Mutating a nanobody against a bacterial response regulator

The surface covered by the binder was a mostly helical patch, with an adjoining loop, on a bacterial response regulator transcription factor. It offered a mixture of charged, polar and nonpolar side chains.

Target sequence: METVTERRVFSQQEWSELRRELSLPPRQADVVEQLLQGHSDKQIARELNMSVPTVRTHLCRLFARFGVEDRCELIVHVYSCFREKCHACGCPRVS

Starting nanobody (VHH): QVQLQESGGGLVQAGGSLRLSCAVSGSTSSIEVTGWYRQAPGKQREFVASIDEDGETYYRDSVKGRFTISRDNAKNTVYLQMNSLKPEDTAVYYCNAMAIEDPDSYDILRYWGQGTQVTVSS

Backbone model:
């Protein structure tokens, strides 16, 4: 199966701004980017060249940082940050 | 398998200080993160502060510089030092732990304490 890494939910510029807004360390930002692509813990581990336990530790730290309880809430939080930015600046939505 | 017991809550005037304690027992070696959440009447529970196994700390923006989380590994206790308290800090404060207890599943488990009331009067 081919990797479809060029088909991003957010544009490069949008992700760059969102990443800054989230104030994440680089490796945790990489984990979030993988989550937004719908990747499993095993896929994240493979893509980022880390063990599954290491991925889980990053997830724990992400949950702690944002005060969310699981990966679904983390994704909702990130999306809420994007929606708030889009609302404030009137950015075009992807259709 | 992890038990959490909070203490140290109470009534304090604005500008005052309190220190909360969370005694952690059970499978403590499986814990990756311990922290504090709070819930005011009619509001959703919100994150306050956390400390991970490497000692890295995270804070809600509104408490940065006023609250300090720390851990005493010898006592298996996590503390939240709350300084310069404001009426909006009034809430029930809950200790929370995240653990990975099953090496085969790698599931992340959450444990909660019963909560301790903090009331800040103006």
């Amino acid at each position: 199966m081919e990797t479809v890494t060029e088909r991003r939910v957010f544009s490069q510029q949008e992700w760059s701004e969102l990443r800054r807004e989230l104030s994440l360390p680089p490796r945790q930002a990489d984990v979030v980017e993988q989550l937004l692509q719908g990747h499993s813990d095993k896929q994240i581990a493979r893509e980022l060249n880390m063990s599954v336990p290491t991925v889980r530790t990053h997830l724990c730290r992400l949950f702690a940082r944002f005060g969310v309880e699981d990966r679904c809430e983390l994704i909702v939080h990130v999306y809420s940050c994007f929606r708030e930015k889009c609302h404030a600046c009137g950015c075009p939505r992807v259709s | 398998q992890v038990q959490l017991q909070e203490s140290g809550g109470g009534l304090v005037q604005a500008g005052g200080s309190l220190r909360l304690s969370c005694a952690v027992s059970g499978s403590t070696s499986s814990i990756e993160v311990t922290g504090w959440y709070r819930q005011a009447p009619g509001k959703q529970r919100e994150f306050v502060a956390s400390i991970d196994e490497d000692g890295e700390t995270y804070y809600r923006d509104s408490v940065k510089g006023r609250f300090t989380i720390s851990r005493d590994n010898a006592k298996n206790t996590v503390y939240l030092q709350m300084n310069s308290l404001k009426p909006e800090d009034t809430a029930v404060y809950y200790c929370n732990a995240m653990a990975i207890e099953d090496p085969d599943s790698y599931d992340i488990l959450r444990y909660w304490g019963q909560g301790t009331q903090v009331t800040v009067s103006s």

Every structure and every effect on binding described here came from computation, not from experiment. Residues are numbered sequentially along each chain, not by an antibody scheme, and CDR1 to CDR3 are the nanobody's variable loops. All mutations were in the binder, and each variant was built on and compared with the baseline, the best design up to that point.

Variant 1. D52N and Y58L in CDR2, with Y106M in CDR3, were evaluated for their effect on binding, and the prediction was unfavorable. They removed a negative charge and two aromatic rings. Neither the starting design nor the variant could be placed reliably on the target, so contacts offered no explanation. The starting design remained the baseline.

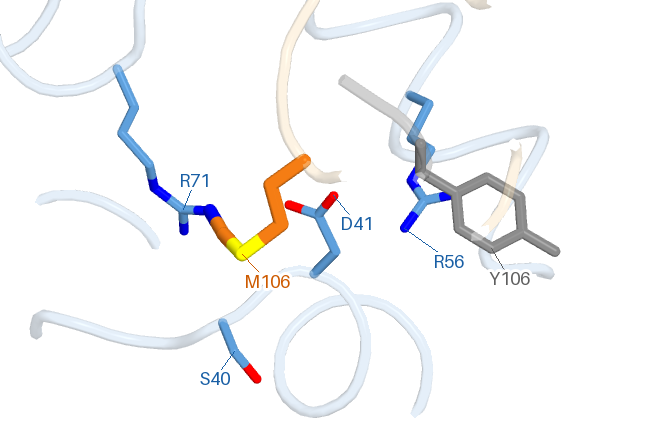
Y106M near target D41, R56 and R71, with the old binder overlaid on the new pose, the old side chain gray, the new one orange and target residues blue. Throughout, dashed lines are the polar contacts of just the one model drawn; some don't hold up in repeat predictions, and the text doesn't count them.

Variant 2. When Y58L and R110G were modeled, the complex was destabilized. CDR2 lost an aromatic ring, while CDR3 traded a long, positive side chain for flexible glycine. With no dependable pose before or after, the loss could not be traced to either mutation, and both were dropped.

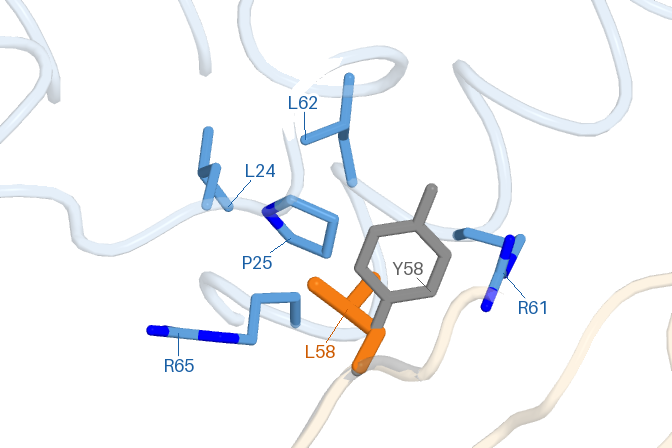
Y58L near target R61, L62 and R65, with the old binder overlaid on the new pose.

Variant 3. Following D52E, Y58S and I100P, predicted binding was reduced. These lengthened an acid and removed a ring in CDR2, and put a backbone-restricting proline in CDR3. The binder's placement was still uncertain, and none was kept. Every variant so far had replaced Y58, which hinted that this tyrosine mattered.

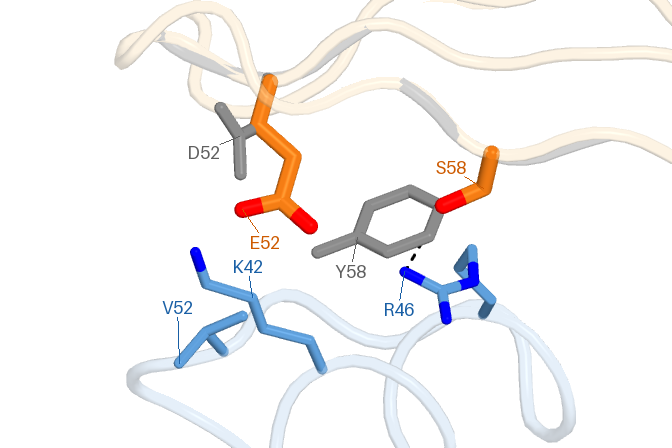
Y58S and D52E with target K42, R46 and V52, the old binder overlaid on the new pose.

Variant 4. Under E32I and D52E, interaction with the target was predicted to be favored, and a credible pose emerged. In CDR1, I32 lay against target T57 and C60, a spot that plausibly suited a hydrocarbon better than a charge. In CDR2, E52, one carbon longer than the aspartate it replaced, rested against target R61 and formed a salt bridge with it. Either mutation could have driven the gain, and both entered the baseline.

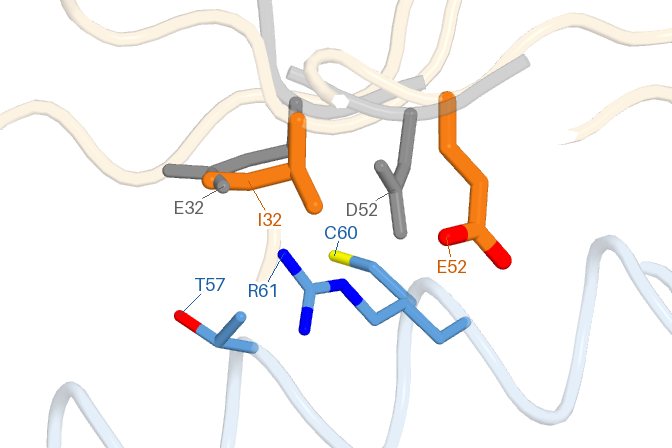
E32I and D52E with target T57, C60 and R61.

Variant 5. After P103L and I108Q in CDR3, the binder was expected to bind about as before. P103 had touched target P53, whereas leucine found no lasting partner. I108 had nestled against target L59, C60 and F63, and glutamine kept the last two. A salt bridge from binder D107 to target R56 also disappeared. The contacts did not explain why these losses cost so little, and the baseline stood.

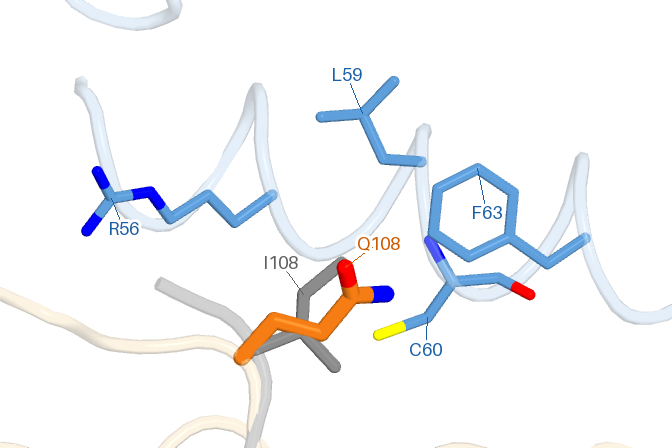
I108Q with target R56, L59, C60 and F63.

Variant 6. D54N in CDR2 and R110N in CDR3 were assessed together, and the computed effect on binding was favorable. Position 54 only grazed target R61, before and after. R110 had leaned on target E69 and hydrogen-bonded to the backbone of target V68 and E69, while the shorter asparagine kept just the bond to E69. Binder M98 and W112 gained contact with target E69, and M98 left target C60. This reshuffling gave no obvious reason for the gain, but both mutations were carried forward.

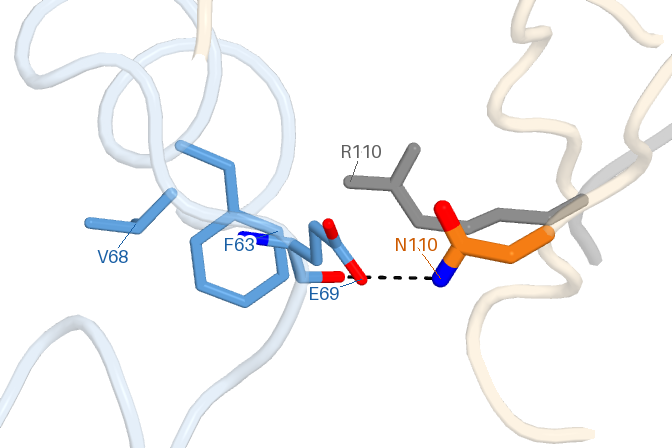
R110N with target F63, V68 and E69.

Variant 7. When Y58D was modeled, the complex was greatly destabilized. This CDR2 tyrosine had lain across target A64 and R65, and with aspartate there the binder had no reliable pose. An acid near an arginine might seem attractive, but a short, charged side chain probably could not replace the ring's broad packing surface. Y58 stayed.

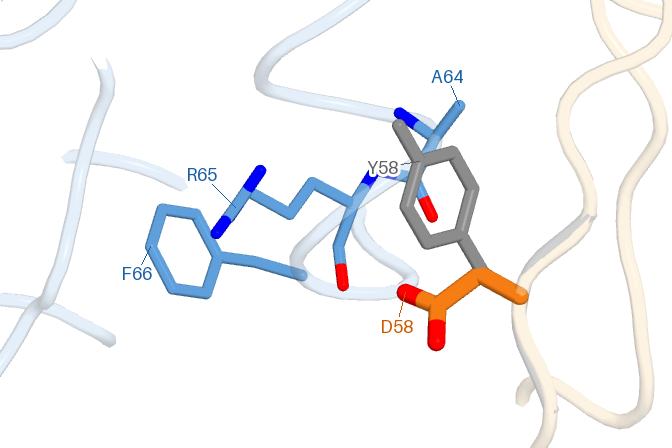
Y58D overlaid on the earlier pose, with target A64, R65 and F66.

Variant 8. Following the reversion N110R, computed binding was essentially unaltered. Arginine kept the hydrogen bond to the backbone of target E69 and added packing against that residue. Binder M98 shifted from target E69 to C60 and A64, and binder Y106 settled against target R56. These extra contacts brought no clear benefit, so N110 remained. The tie suggested that D54N had supplied much of the gain in variant 6.

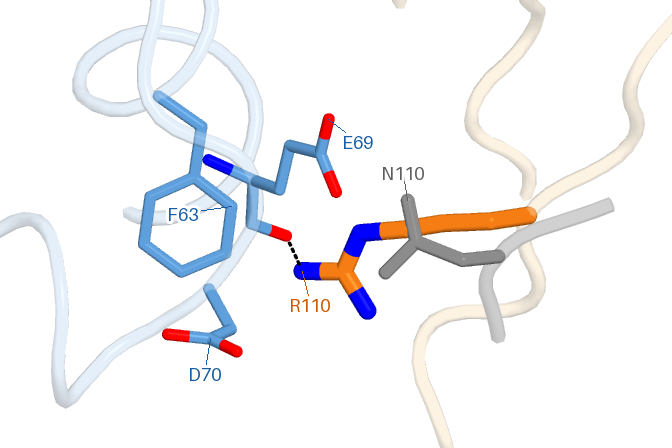
N110R with target F63, E69 and D70.

Variant 9. After I32E and I108A, the binder was expected to bind far more loosely. I32 had touched target C60, and I108 had spanned target R56, L59, C60 and F63. Restoring a charge at one position and trimming the other to a methyl group probably stripped away nonpolar packing around target C60. No convincing pose survived, and the pair was discarded with the separate effects unknown.

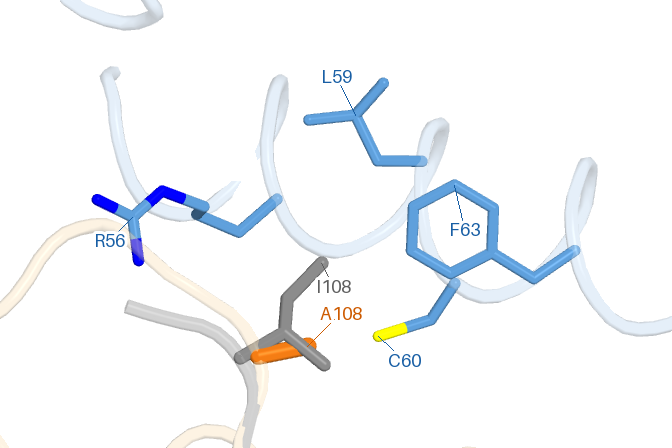
I108A with target R56, L59, C60 and F63.

Variant 10. M98L, P103E and Y106D, all in CDR3, were evaluated, and the prediction for binding was favorable. M98 had contacted target F63 and E69, whereas leucine sat against C60 and F63, a more uniformly nonpolar pair. E103 brushed target R56, where proline had lacked a steady partner in this baseline. Position 106 kept its hydrogen bond to target R56, made through the binder's backbone. Better packing or added negative charge near that arginine might have helped, and all three joined the baseline.

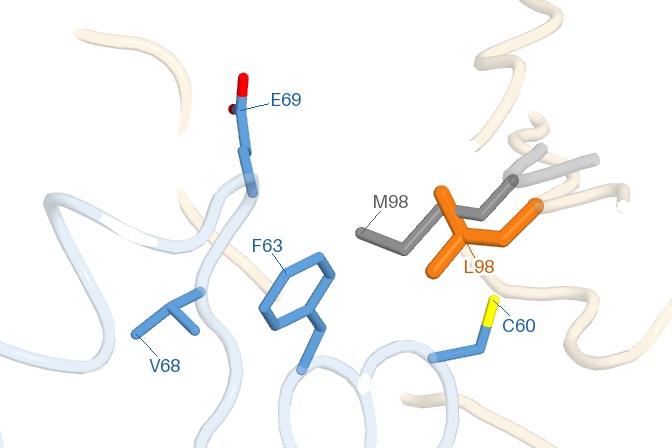
M98L with target C60, F63, V68 and E69.

Variant 11. With D104K and I108D in CDR3, the computed effect on binding was strongly unfavorable. D104 had only skimmed target R56, while I108 had covered target R56, L59, C60 and F63. The variant could not be placed with confidence. Burying an aspartate against that largely nonpolar patch would probably be costly, and lysine might also have repelled the arginine. Neither was kept.

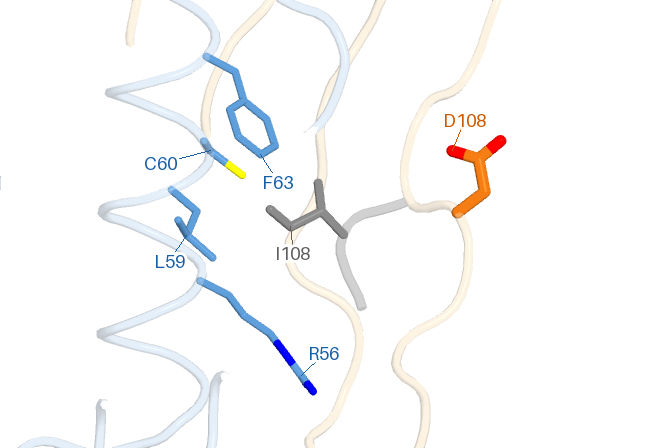
I108D overlaid on the earlier pose, with target R56, L59, C60 and F63.

Variant 12. When S50D and I108L were modeled, the complex was severely destabilized and lost its defined pose. In CDR2, S50 had sat against target A64 and hydrogen-bonded to its backbone, a role poorly suited to a larger, charged residue. Leucine preserved the nonpolar character of I108 but changed the branching presented to target R56, L59, C60 and F63. Either change could have been responsible, and the baseline was retained.

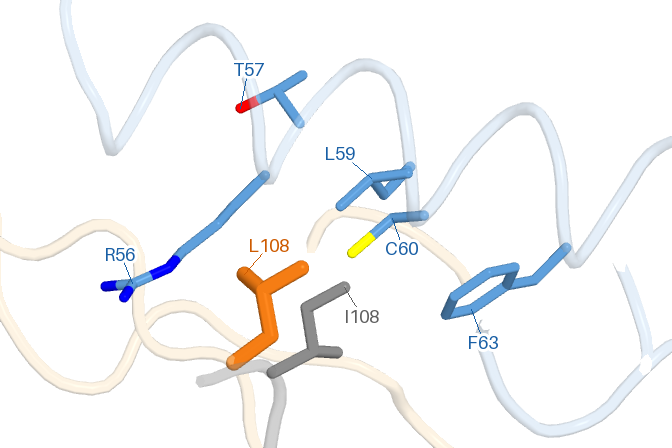
I108L overlaid on the earlier pose, with target R56, L59, C60 and F63.

Variant 13. Following S50E and E53D in CDR2, predicted binding was sharply reduced. Glutamate replaced the small serine beside target A64, and the acid that had formed a salt bridge with target R61 was shortened. No trustworthy pose remained. Crowding at position 50 was a plausible cause, though this variant alone could not separate the two mutations. The pair was set aside.

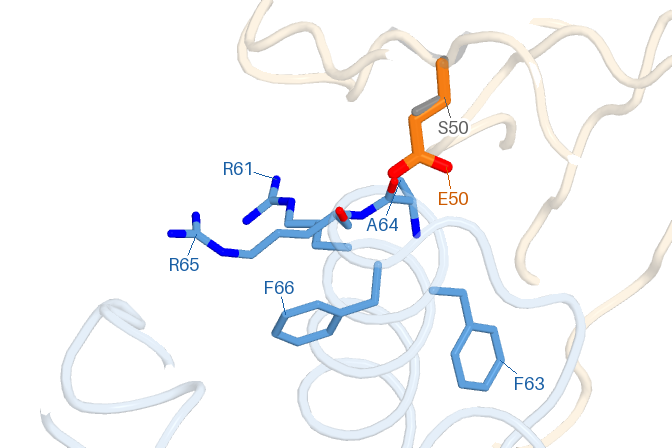
S50E overlaid on the earlier pose, with target R61, F63, A64 and R65.

Variant 14. Under S50F and E52Y, interaction with the target was predicted to be heavily disfavored. Phenylalanine added bulk and had no hydroxyl to offer the backbone of target A64, while tyrosine lacked the charge that had paired E52 with target R61. Either loss might have accounted for the binder no longer finding a clear position, and neither ring was adopted.

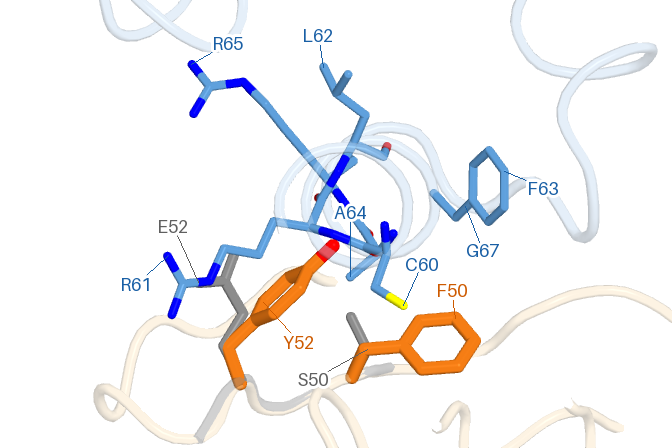
E52Y and S50F overlaid on the earlier pose, with target C60, R61, A64 and R65.

Variant 15. After I32Y and S50H, the binder was expected to bind much more weakly. I32 had fitted against target T57 and C60, and S50 against target A64, but with rings at both positions the pose became uncertain. The baseline stood. Acidic and aromatic replacements for S50 had now all accompanied large losses, suggesting limited room there, although each had come with a second mutation.

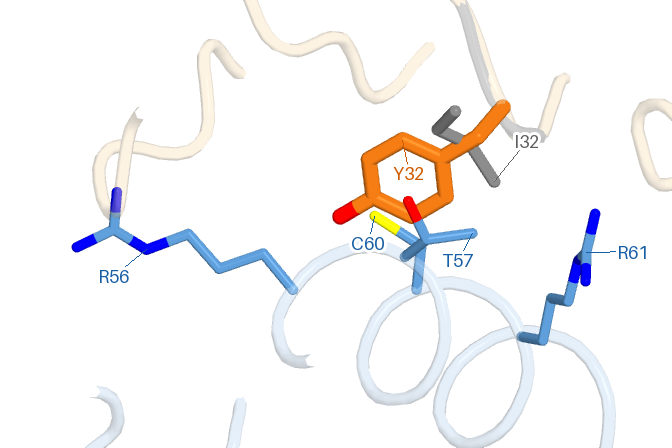
I32Y overlaid on the earlier pose, with target R56, T57, C60 and R61.

Variant 16. E53D was evaluated alone, and its predicted effect on binding was favorable. Aspartate preserved the salt bridge to target R61, so the contacts did not explain the gain, though a shorter side chain may have given up less freedom on pairing. The mutation entered the baseline. Since variant 13 differed from this one only by S50E, that earlier loss now pointed to the glutamate at position 50.

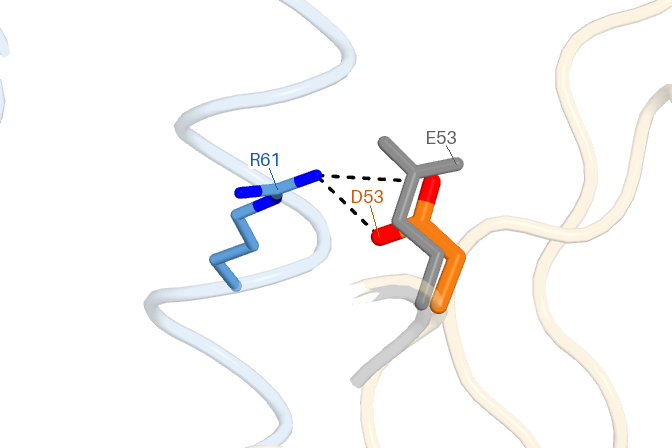
E53D with target R61.

Variant 17. When L98Y and D107R in CDR3 were modeled, the complex was destabilized. Tyrosine kept leucine's contacts with target C60 and F63, reached E69, and hydrogen-bonded to the backbone of target V68 and E69. However, binder N110 lost its own bond to that backbone. Position 107 stayed in marginal contact with target R56 but now shared its positive charge. Repulsion there, or competition for the target loop, might have outweighed the new bonds, and neither mutation was kept.

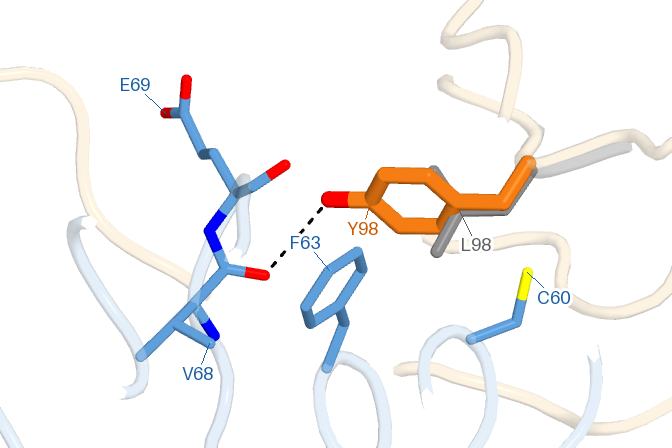
L98Y with target C60, F63, V68 and E69.

Variant 18. Following V33I in CDR1 and D106F in CDR3, computed binding was greatly reduced. V33 had been tucked against target C60 and A64, and D106 had lightly touched target D41 and R56. The variant had no dependable pose. An extra carbon might have crowded position 33, or phenylalanine might have suited its charged surroundings poorly, although tyrosine had been accommodated there earlier. Both were dropped.

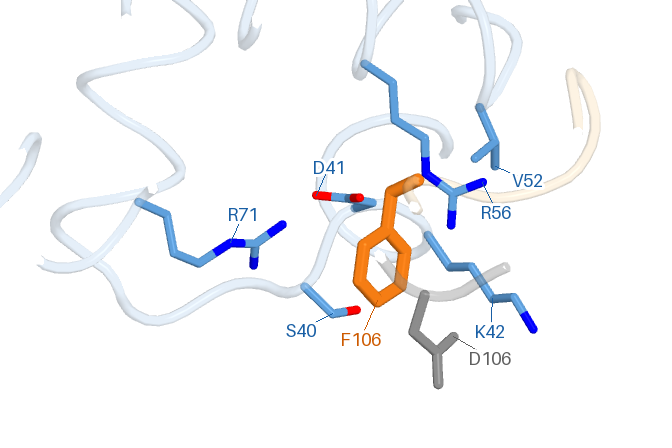
D106F overlaid on the earlier pose, with target D41, K42, R56 and R71.

The best design overall was variant 16, which carried E32I, D52E, E53D, D54N, M98L, P103E, Y106D and R110N. It was predicted to bind far better than the starting nanobody, with moderate confidence in the modeled interface.

Final sequence: QVQLQESGGGLVQAGGSLRLSCAVSGSTSSIIVTGWYRQAPGKQREFVASIEDNGETYYRDSVKGRFTISRDNAKNTVYLQMNSLKPEDTAVYYCNALAIEDEDSDDILNYWGQGTQVTVSS

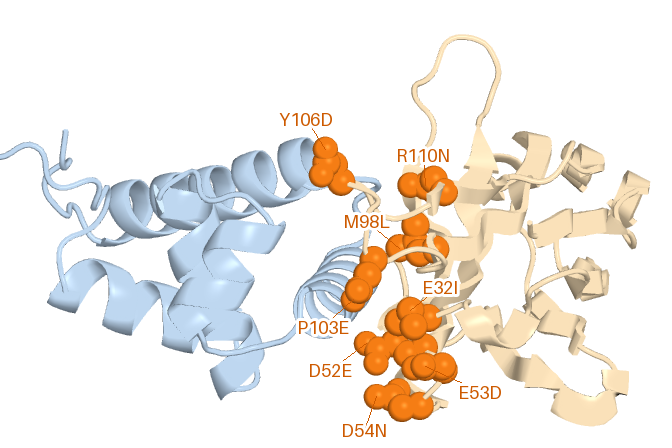
The whole final complex, with the target pale blue, the binder pale orange and side chains that differ from the start as orange spheres.

The predictions favored a binder that covered target C60 and its neighbors, notably T57, F63 and A64, with aliphatic side chains: I32, V33, L98, I100 and I108. Variants that put acids or larger side chains into this group fared worse, though always alongside another mutation. Glutamine was tolerated at 108, so that position did not strictly require a hydrocarbon.

In CDR2, the models favored acids facing target R61, with glutamate at 52 and aspartate at 53, and neutral asparagine beside them at 54. They also favored keeping tyrosine at 58 against target A64 and R65, and a small serine at 50 bonded to the backbone of target A64. At the target loop, binder Y37 and N110 made hydrogen bonds to the backbone, with arginine serving about equally at 110. The untested framework residues F47 and W112 packed there too, and binder R45 formed a salt bridge with target E69.

The clearest changes to avoid were aspartate at 58 and glutamate at 50, and any enlargement of S50 was suspect. Added contacts alone did not ensure better predicted binding, which seemed to depend more on matching side-chain size and charge to each part of the surface.